Target, acetolactate synthase from Jannaschia (possibly one domain of it): MIRVAALLLAVATPVVAQETIPSGQALVLWEVMWERIEGGGTQAVLRFIAPGVAREGGTVGPEAALTDLDWLCATHAVPLSRLPAARADSVVITMMDRPVPRGVTDPDATQYFGLYTIENGECSPEDY

Starting binder, a nanobody (VHH): QVQLVETGGGSVQAGDSLTLSCAASERLSRILYMGWYRQVPGKEREPVAALSSPSDRANYADSVEGRFTISRDNAKNTMYLRMSSLKPEDTAVYYCAAVTRRRGDPGEEYWGQGTQVTVSS

Modelled complex:
Amino acid sequence: MIRVAALLLAVATPVVAQETIPSGQALVLWEVMWERIEGGGTQAVLRFIAPGVAREGGTVGPEAALTDLDWLCATHAVPLSRLPAARADSVVITMMDRPVPRGVTDPDATQYFGLYTIENGECSPEDY
Amino acid sequence: QVQLVETGGGSVQAGDSLTLSCAASERLSRILYMGWYRQVPGKEREPVAALSSPSDRANYADSVEGRFTISRDNAKNTMYLRMSSLKPEDTAVYYCAAVTRRRGDPGEEYWGQGTQVTVSS
């Protein structure tokens, strides 16, 4: 009787799913910036290129994009926040269907962003 | 192992200018940003200036904005901090740092050994 073998099979599958962004879209971390926050403090800005969020030809809608932002905070911002050189008081995560300079409005580009703080290794979304 | 080496520190008078250099021992790939930090004994290390990649957008601490300029020369694997209108409160050990990331990795940081800047009134 080998009940232990069945338990080992169950453990193998969950680890692989953790490395996939929820929407399944392709994206690349394009730029990280360090900026001052008004009133003091620093903000890290992680800027991703995500063609899938484009209004035309894209396969990722607003709800999926917002879910992806939370995942990107947990998978990219949290590990970086543990590095002293990358420490910041808050984090902005941006997805753009094409490169748009920070602070520029491009009516043809799609951008989603999330504002977070990181406490005890966990991302907390912030309101404006 | 990659090393960052700061040079250019020294003792100067208030109002003087000084340029720090930070050379990498070999090319760093996938740099996310680079920056300068400083530390006064008994205090935490604080950020001074940072340069993003690939856009080379510079950001500065309030205390140095308008006086300091960060730049880099990719051909020489060297980053610079030009400090002008130096004040006694700029006295510190200055460190350069770089943050890198490969696809999927948590990230890595590299630090220099530090260079002393002393500004006399």

Residues are numbered sequentially along each chain, not by an antibody scheme. The site combines a strand segment of the target (Leu29 to Glu35), helical residues (Thr75, His76, Pro79, Leu80) and loops (Leu83 to Ala86, Arg102). The binder's CDR2 lies along the strand, CDR3 faces the helix and adjoining loop, and CDR1 sits between them.

All structures and binding effects here are computed predictions, and none has been measured. Each mutant is made from, and compared with, the best design so far, called the incumbent.

## Mutant 1: positions 32, 33 and 101

Q: What does L32R/Y33K/R101K do?

A: It is predicted to impair binding severely, and no reliable pose emerges. In the starting binder, Leu32 touches target Leu29, Val32 and Leu80, Tyr33 meets target Val32, Ala85 and Ala86, and Arg101 hydrogen-bonds to target His76. Putting charges against nonpolar surface is probably costly, though the substitutions are not separated here.

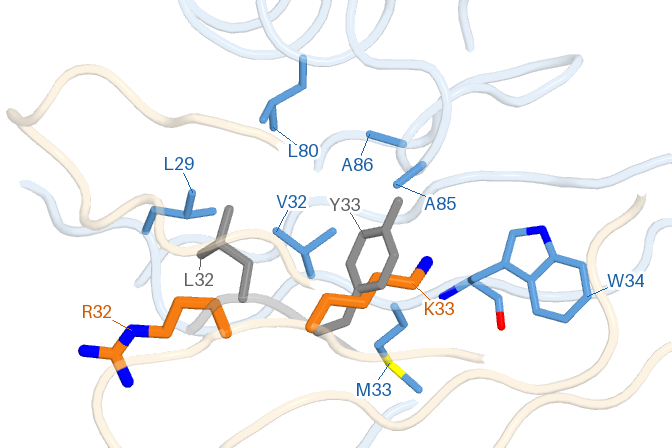
Y33K and L32R, laid onto the earlier pose near target Leu29, Val32, Leu80 and Ala85, with old side chains gray, new ones orange and target residues blue. Only one of the repeated predictions is pictured each time, with dashes for its possible hydrogen bonds; the text follows the consensus of the predictions, so the two can differ.

## Mutant 2: position 101

Q: How does R101F fare in CDR3?

A: This mutant is predicted to impair binding. The ring reaches target Leu29, Val32 and Leu80 but gives up arginine's hydrogen bond to target His76. Meanwhile binder Leu32 loses target Leu80, and binder Tyr33 trades target Ala85 for Trp34. The new nonpolar contacts may come at the neighbors' expense.

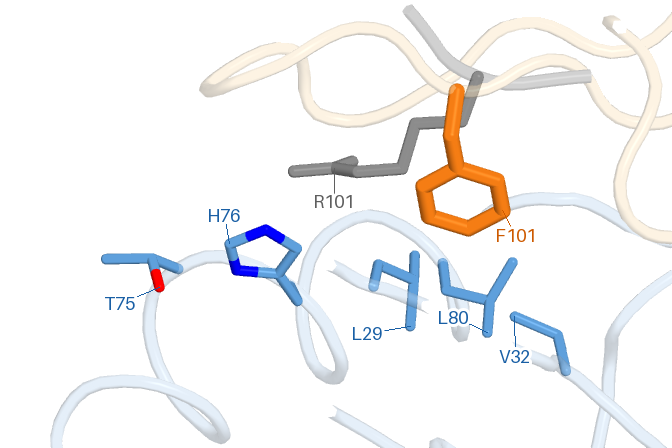
R101F with target Leu29, Val32, His76 and Leu80.

## Mutant 3: position 33

Q: What follows from Y33R in CDR1?

A: Predicted binding is greatly impaired, and the model cannot place the binder with confidence. Tyrosine lies against target Val32, Ala85 and Ala86 and hydrogen-bonds to the alanines' backbone. Arginine can donate hydrogen bonds too, but its charge probably suits this nonpolar patch poorly.

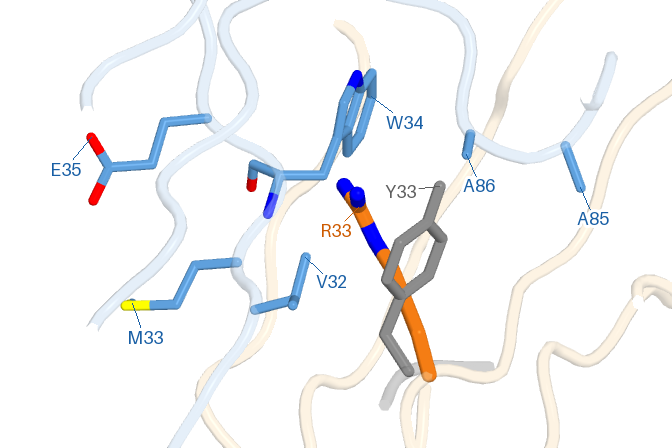
Y33R, laid onto the earlier pose near target Val32, Trp34, Ala85 and Ala86.

## Mutant 4: position 109

Q: What is the effect of E109R in CDR3?

A: The charge reversal is predicted to impair binding sharply, leaving the pose uncertain. Glutamate runs along target Leu83, Pro84 and Ala85 and hydrogen-bonds to the Ala85 backbone. A carboxylate accepts hydrogen bonds whereas arginine's side chain donates them, so that link is probably forfeited.

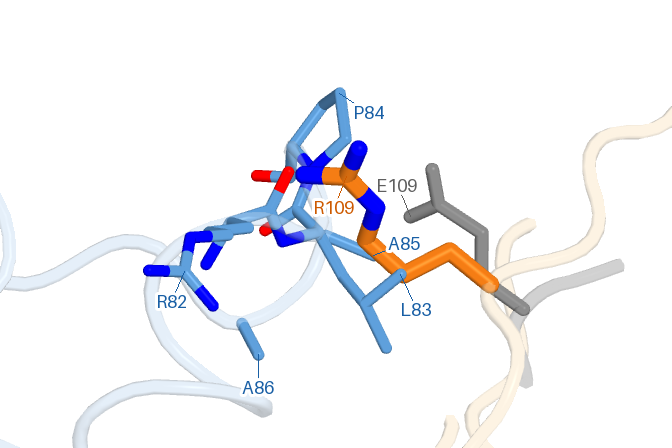
E109R, laid onto the earlier pose beside target Leu83, Pro84 and Ala85.

## Mutant 5: positions 53, 97 and 109

Q: How does S53T/A97V/E109D compare?

A: A large impairment of binding is predicted, with no dependable pose. Binder Ser53 only grazes the target strand, and Ala97 only grazes target Ala85. Both gain branched side chains, while aspartate shortens the reach of position 109 toward the target loop. Any of these could be responsible.

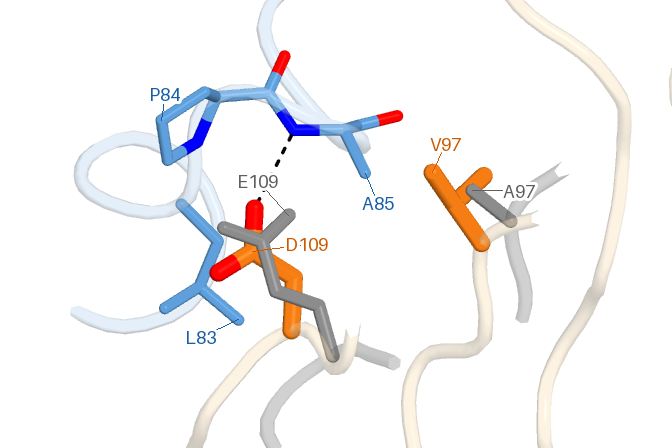
E109D and A97V with target Leu83, Pro84 and Ala85.

## Mutant 6: position 52

Q: What happens with S52K in CDR2?

A: It is predicted to impair binding heavily, and the complex has no trustworthy arrangement. Serine hydrogen-bonds to target Glu31 and touches Met33. Lysine could in principle pair with that glutamate, but it may be too long for a position so close to the strand.

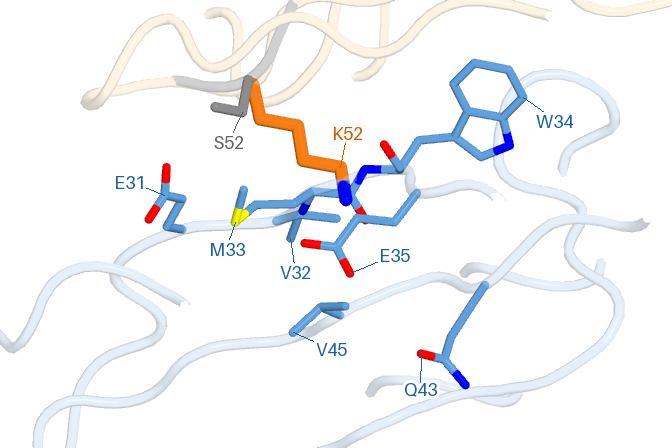
S52K, laid onto the earlier pose along target Glu31 to Glu35.

## Mutant 7: position 52

Q: And S52T?

A: This too is predicted to impair binding severely, again without a settled pose. Threonine retains a hydroxyl that could bond to target Glu31 and adds only a methyl group. The inference is that this position has little room even for a branch.

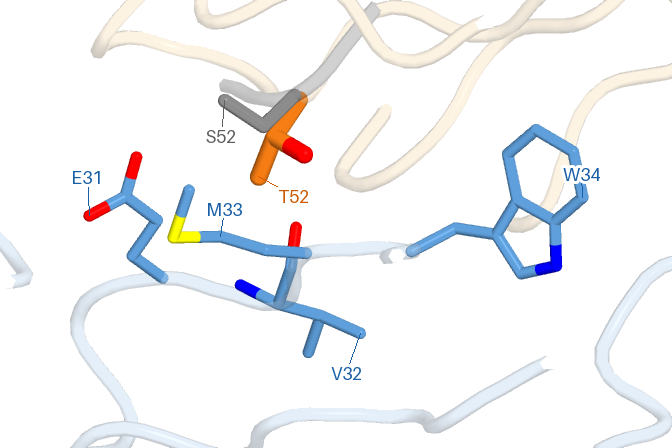
S52T, laid onto the earlier pose near target Glu31, Val32 and Met33.

## Mutant 8: position 107

Q: What does G107P do in CDR3?

A: It is predicted to improve binding. Glycine hardly reaches target Leu80 and Leu83, whereas proline rests against both and against Pro79. Its ring probably fills this nonpolar patch and may stiffen the loop. Binder Arg101 gains a hydrogen bond to the target Thr75 backbone, although binder Tyr33, Ala50 and Asn59 lose some contact. This mutant becomes the incumbent.

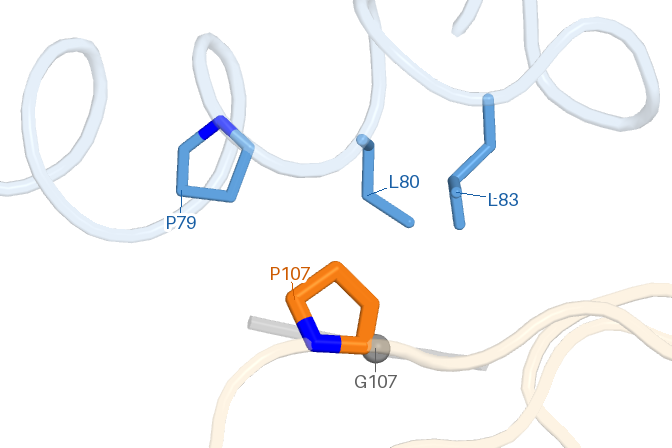
G107P with target Pro79, Leu80 and Leu83.

## Mutant 9: position 33

Q: How does Y33F fare?

A: Removing the hydroxyl is predicted to improve binding. In the incumbent, tyrosine leans on target Trp34, while phenylalanine sits against target Val32, Ala85 and Ala86. A plain ring seems to fit this nonpolar spot better. Binder Ala50 and Asn59 regain target Trp34 and Glu35 respectively, though binder Leu32 loses target Leu80. Y33F is carried forward with G107P.

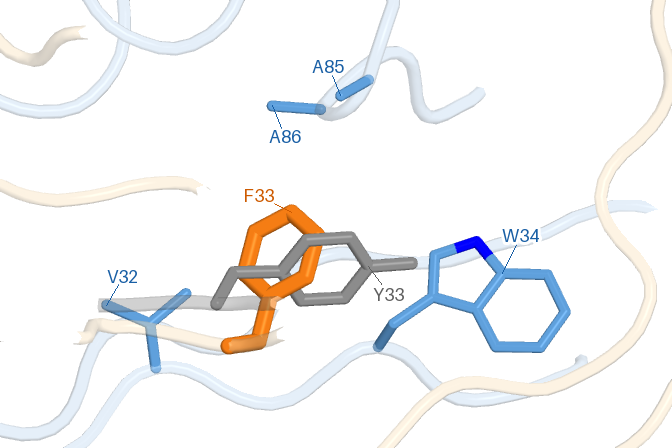
Y33F with target Val32, Trp34, Ala85 and Ala86.

## Mutant 10: position 101

Q: What does R101F do in this background?

A: Predicted binding is essentially unchanged. The hydrogen bond to the target Thr75 backbone goes, contact with target His76 stays, and the ring adds target Leu29. Binder Leu32 also picks up target Leu29, while binder Val99 loses target Ala85. Gains and losses apparently cancel, unlike in mutant 2, so context matters. The incumbent keeps Arg101.

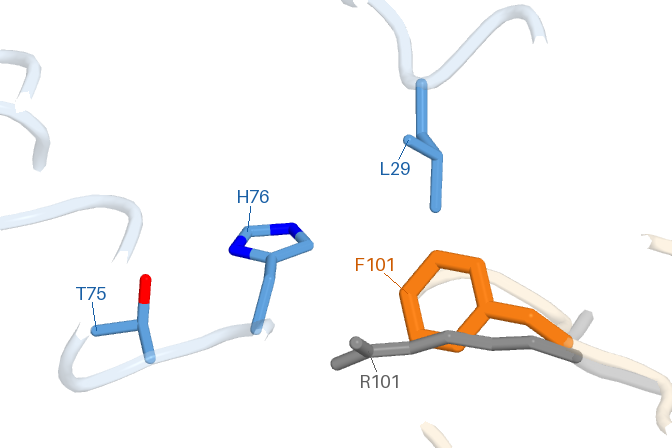
R101F with target Leu29, Thr75 and His76.

## Mutant 11: position 54

Q: What comes of P54L in CDR2?

A: Binding is predicted to be much impaired. Proline touches target Trp30 and Glu31, but leucine keeps only Trp30 and the pose shifts. Binder Phe33 loses target Val32, and binder Pro47 and Ala50 lose target Trp34. The larger side chain may lever the binder away from the strand.

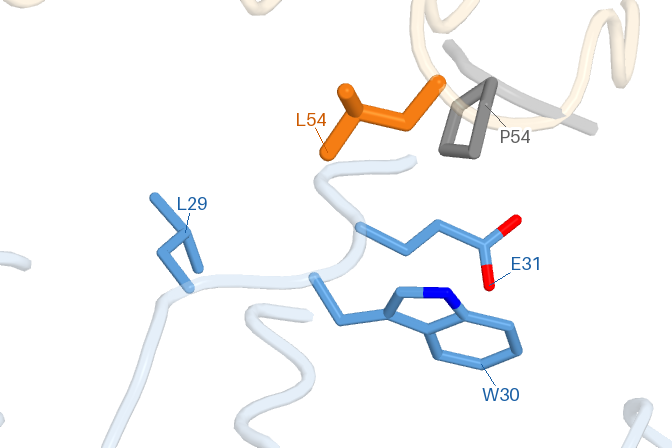
P54L with target Leu29, Trp30 and Glu31.

## Mutant 12: positions 59, 101 and 109

Q: How does N59Q/R101F/E109D compare?

A: The combination is predicted to impair binding. Binder Gln59 keeps target Trp34 and Glu35 and adds Arg36. Binder Phe101 touches target Leu29, His76 and Leu80 but lacks the Thr75 bond. Binder Asp109 keeps the backbone bond to target Ala85 yet loses Pro84. Since R101F alone is neutral here, suspicion falls on the other substitutions or on their interplay.

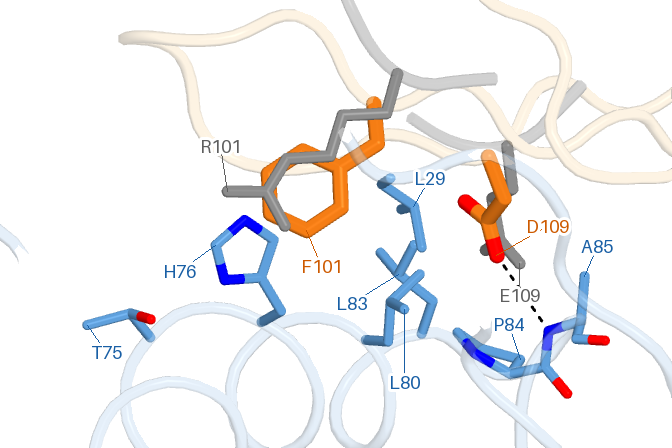
E109D and R101F with target Leu29, His76, Leu80, Pro84 and Ala85.

## Mutant 13: positions 101, 103 and 109

Q: What about R101F/R103L/E109D, all in CDR3?

A: The prediction is a large impairment of binding. Binder Leu103 meets target Leu27 and His76, where arginine only skims Leu27. However, binder Phe101 and Asp109 again give up target Thr75 and Pro84, and binder Phe33 moves from target Ala85 and Ala86 toward Trp34. A looser hold on that loop may outweigh the gains, which include a salt bridge from binder Arg57 to target Glu35.

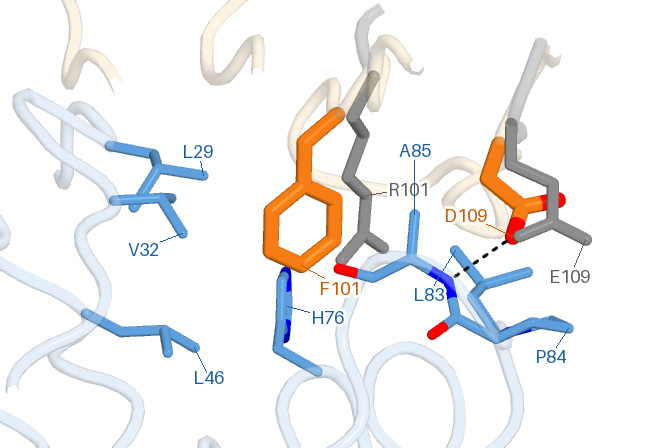
E109D and R101F with target Leu29, His76, Leu83, Pro84 and Ala85.

## Mutant 14: positions 33, 99 and 101

Q: What is the result of F33W/V99I/R101L?

A: It is predicted to impair binding greatly. Binder Trp33 exchanges target Ala85 for Trp34, and binder Ile99 spreads onto target Leu80, Leu83 and Ala86. Binder Leu101 loses target Thr75 and His76, and binder Ala50 and Asn59 lose strand contacts. Crowding at 33 and 99 is plausible, but so is the loss of the hold on the helix.

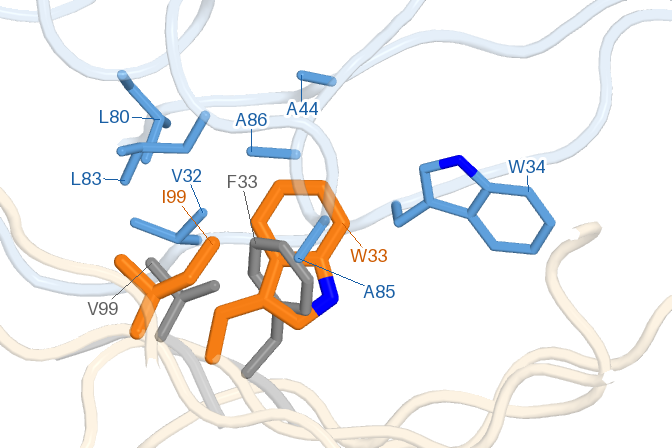
F33W and V99I with target Val32, Trp34, Leu80, Leu83 and Ala85.

## Mutant 15: positions 53, 54 and 103

Q: How does S53I/P54G/R103L fare?

A: This mutant is predicted to improve binding. Binder Ile53 and Leu103 make no lasting target contact. Gly54 replaces proline's side-chain contacts with a backbone hydrogen bond to target Trp30. Binder Ser55 also bonds backbone to backbone with that residue, and binder Ser52 with the target Val32 backbone through its own hydrogen bond. Some contacts go, including binder Arg57's bond to the target Arg102 backbone. Glycine may let CDR2 settle along the strand, but no substitution is tested alone. All three enter the incumbent.

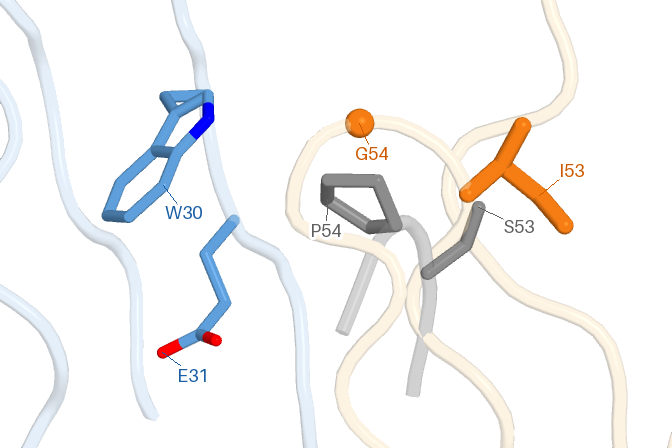
P54G and S53I with target Trp30 and Glu31.

## Mutant 16: position 52

Q: What does S52Y do?

A: Severely impaired binding is predicted. Tyrosine touches target Val32, Met33 and Trp34 and bonds to the Trp34 backbone in place of Val32's. Yet binder Ser55 loses its backbone pairing with target Trp30, and binder Leu32 and Ala50 lose target Leu29 and Trp34 respectively. As with lysine and threonine, added bulk probably disturbs a close fit.

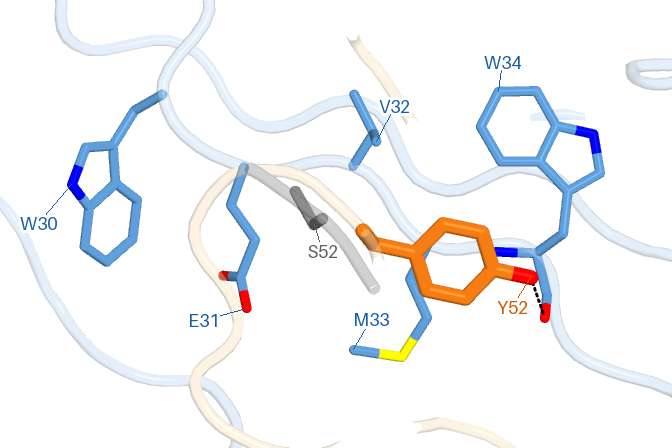
S52Y along target Trp30 to Trp34.

## Mutant 17: positions 54, 100 and 107

Q: What follows from G54I/T100V/P107A?

A: It is predicted to impair binding by a wide margin. Binder Ile54 touches target Trp30 and Glu31 but lacks glycine's backbone bond. Binder Ala107 loses target Pro79 and scarcely reaches Leu80 and Leu83. Position 100 has no persistent contact either way. The changes at 54 and 107 are the likelier causes, though their shares are unknown.

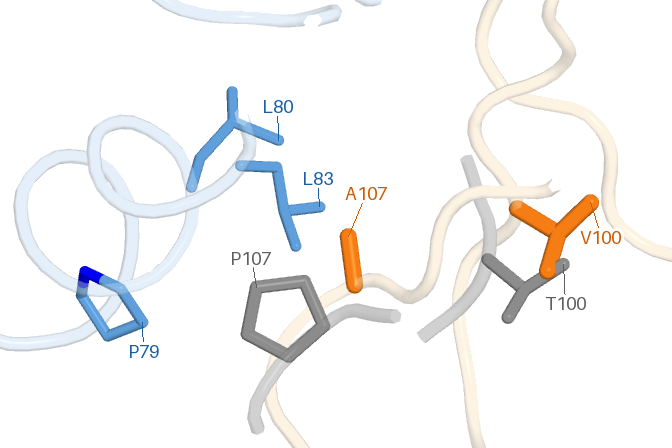
P107A and T100V with target Pro79, Leu80 and Leu83.

## What this target wants

The best design is mutant 15, carrying Y33F/S53I/P54G/R103L/G107P. It has a confidently modelled interface and is predicted to bind far better than the start.

Its sequence: QVQLVETGGGSVQAGDSLTLSCAASERLSRILFMGWYRQVPGKEREPVAALSIGSDRANYADSVEGRFTISRDNAKNTMYLRMSSLKPEDTAVYYCAAVTRRLGDPPEEYWGQGTQVTVSS

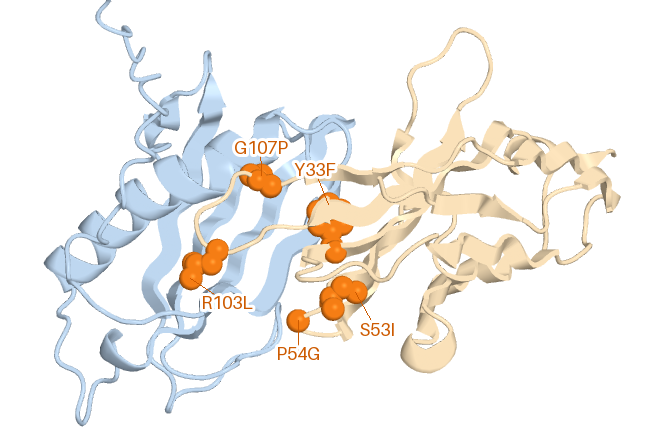
The final complex, with the target pale blue, the binder pale orange and side chains that differ from the start as orange spheres.

Along the target strand, the predictions favor a compact CDR2 that makes hydrogen bonds: serine at 52, glycine at 54 (tested only in combination) and Ser55 paired with target Trp30. Binder Arg57 forms salt bridges with target Glu31 and Glu35, while Pro47, Ala50 and Asn59 meet target Trp34.

On the nonpolar surfaces, they favor phenylalanine at 33 against target Val32 and Ala86, with Leu32 beside it, and proline at 107 against target Pro79, Leu80 and Leu83. Binder Glu109, Tyr37 and Trp111 hold the target loop around Ala85. Arg101 bonds to the target Thr75 backbone, and phenylalanine there at best breaks even.

The predictions argue against anything larger than serine at 52, bulky side chains at 54, and positive charge at 33 or 109. Aspartate at 109 and tryptophan at 33 are also suspect, though each appears only alongside other substitutions. Added contacts seem to help only when the rest of the interface stays well seated.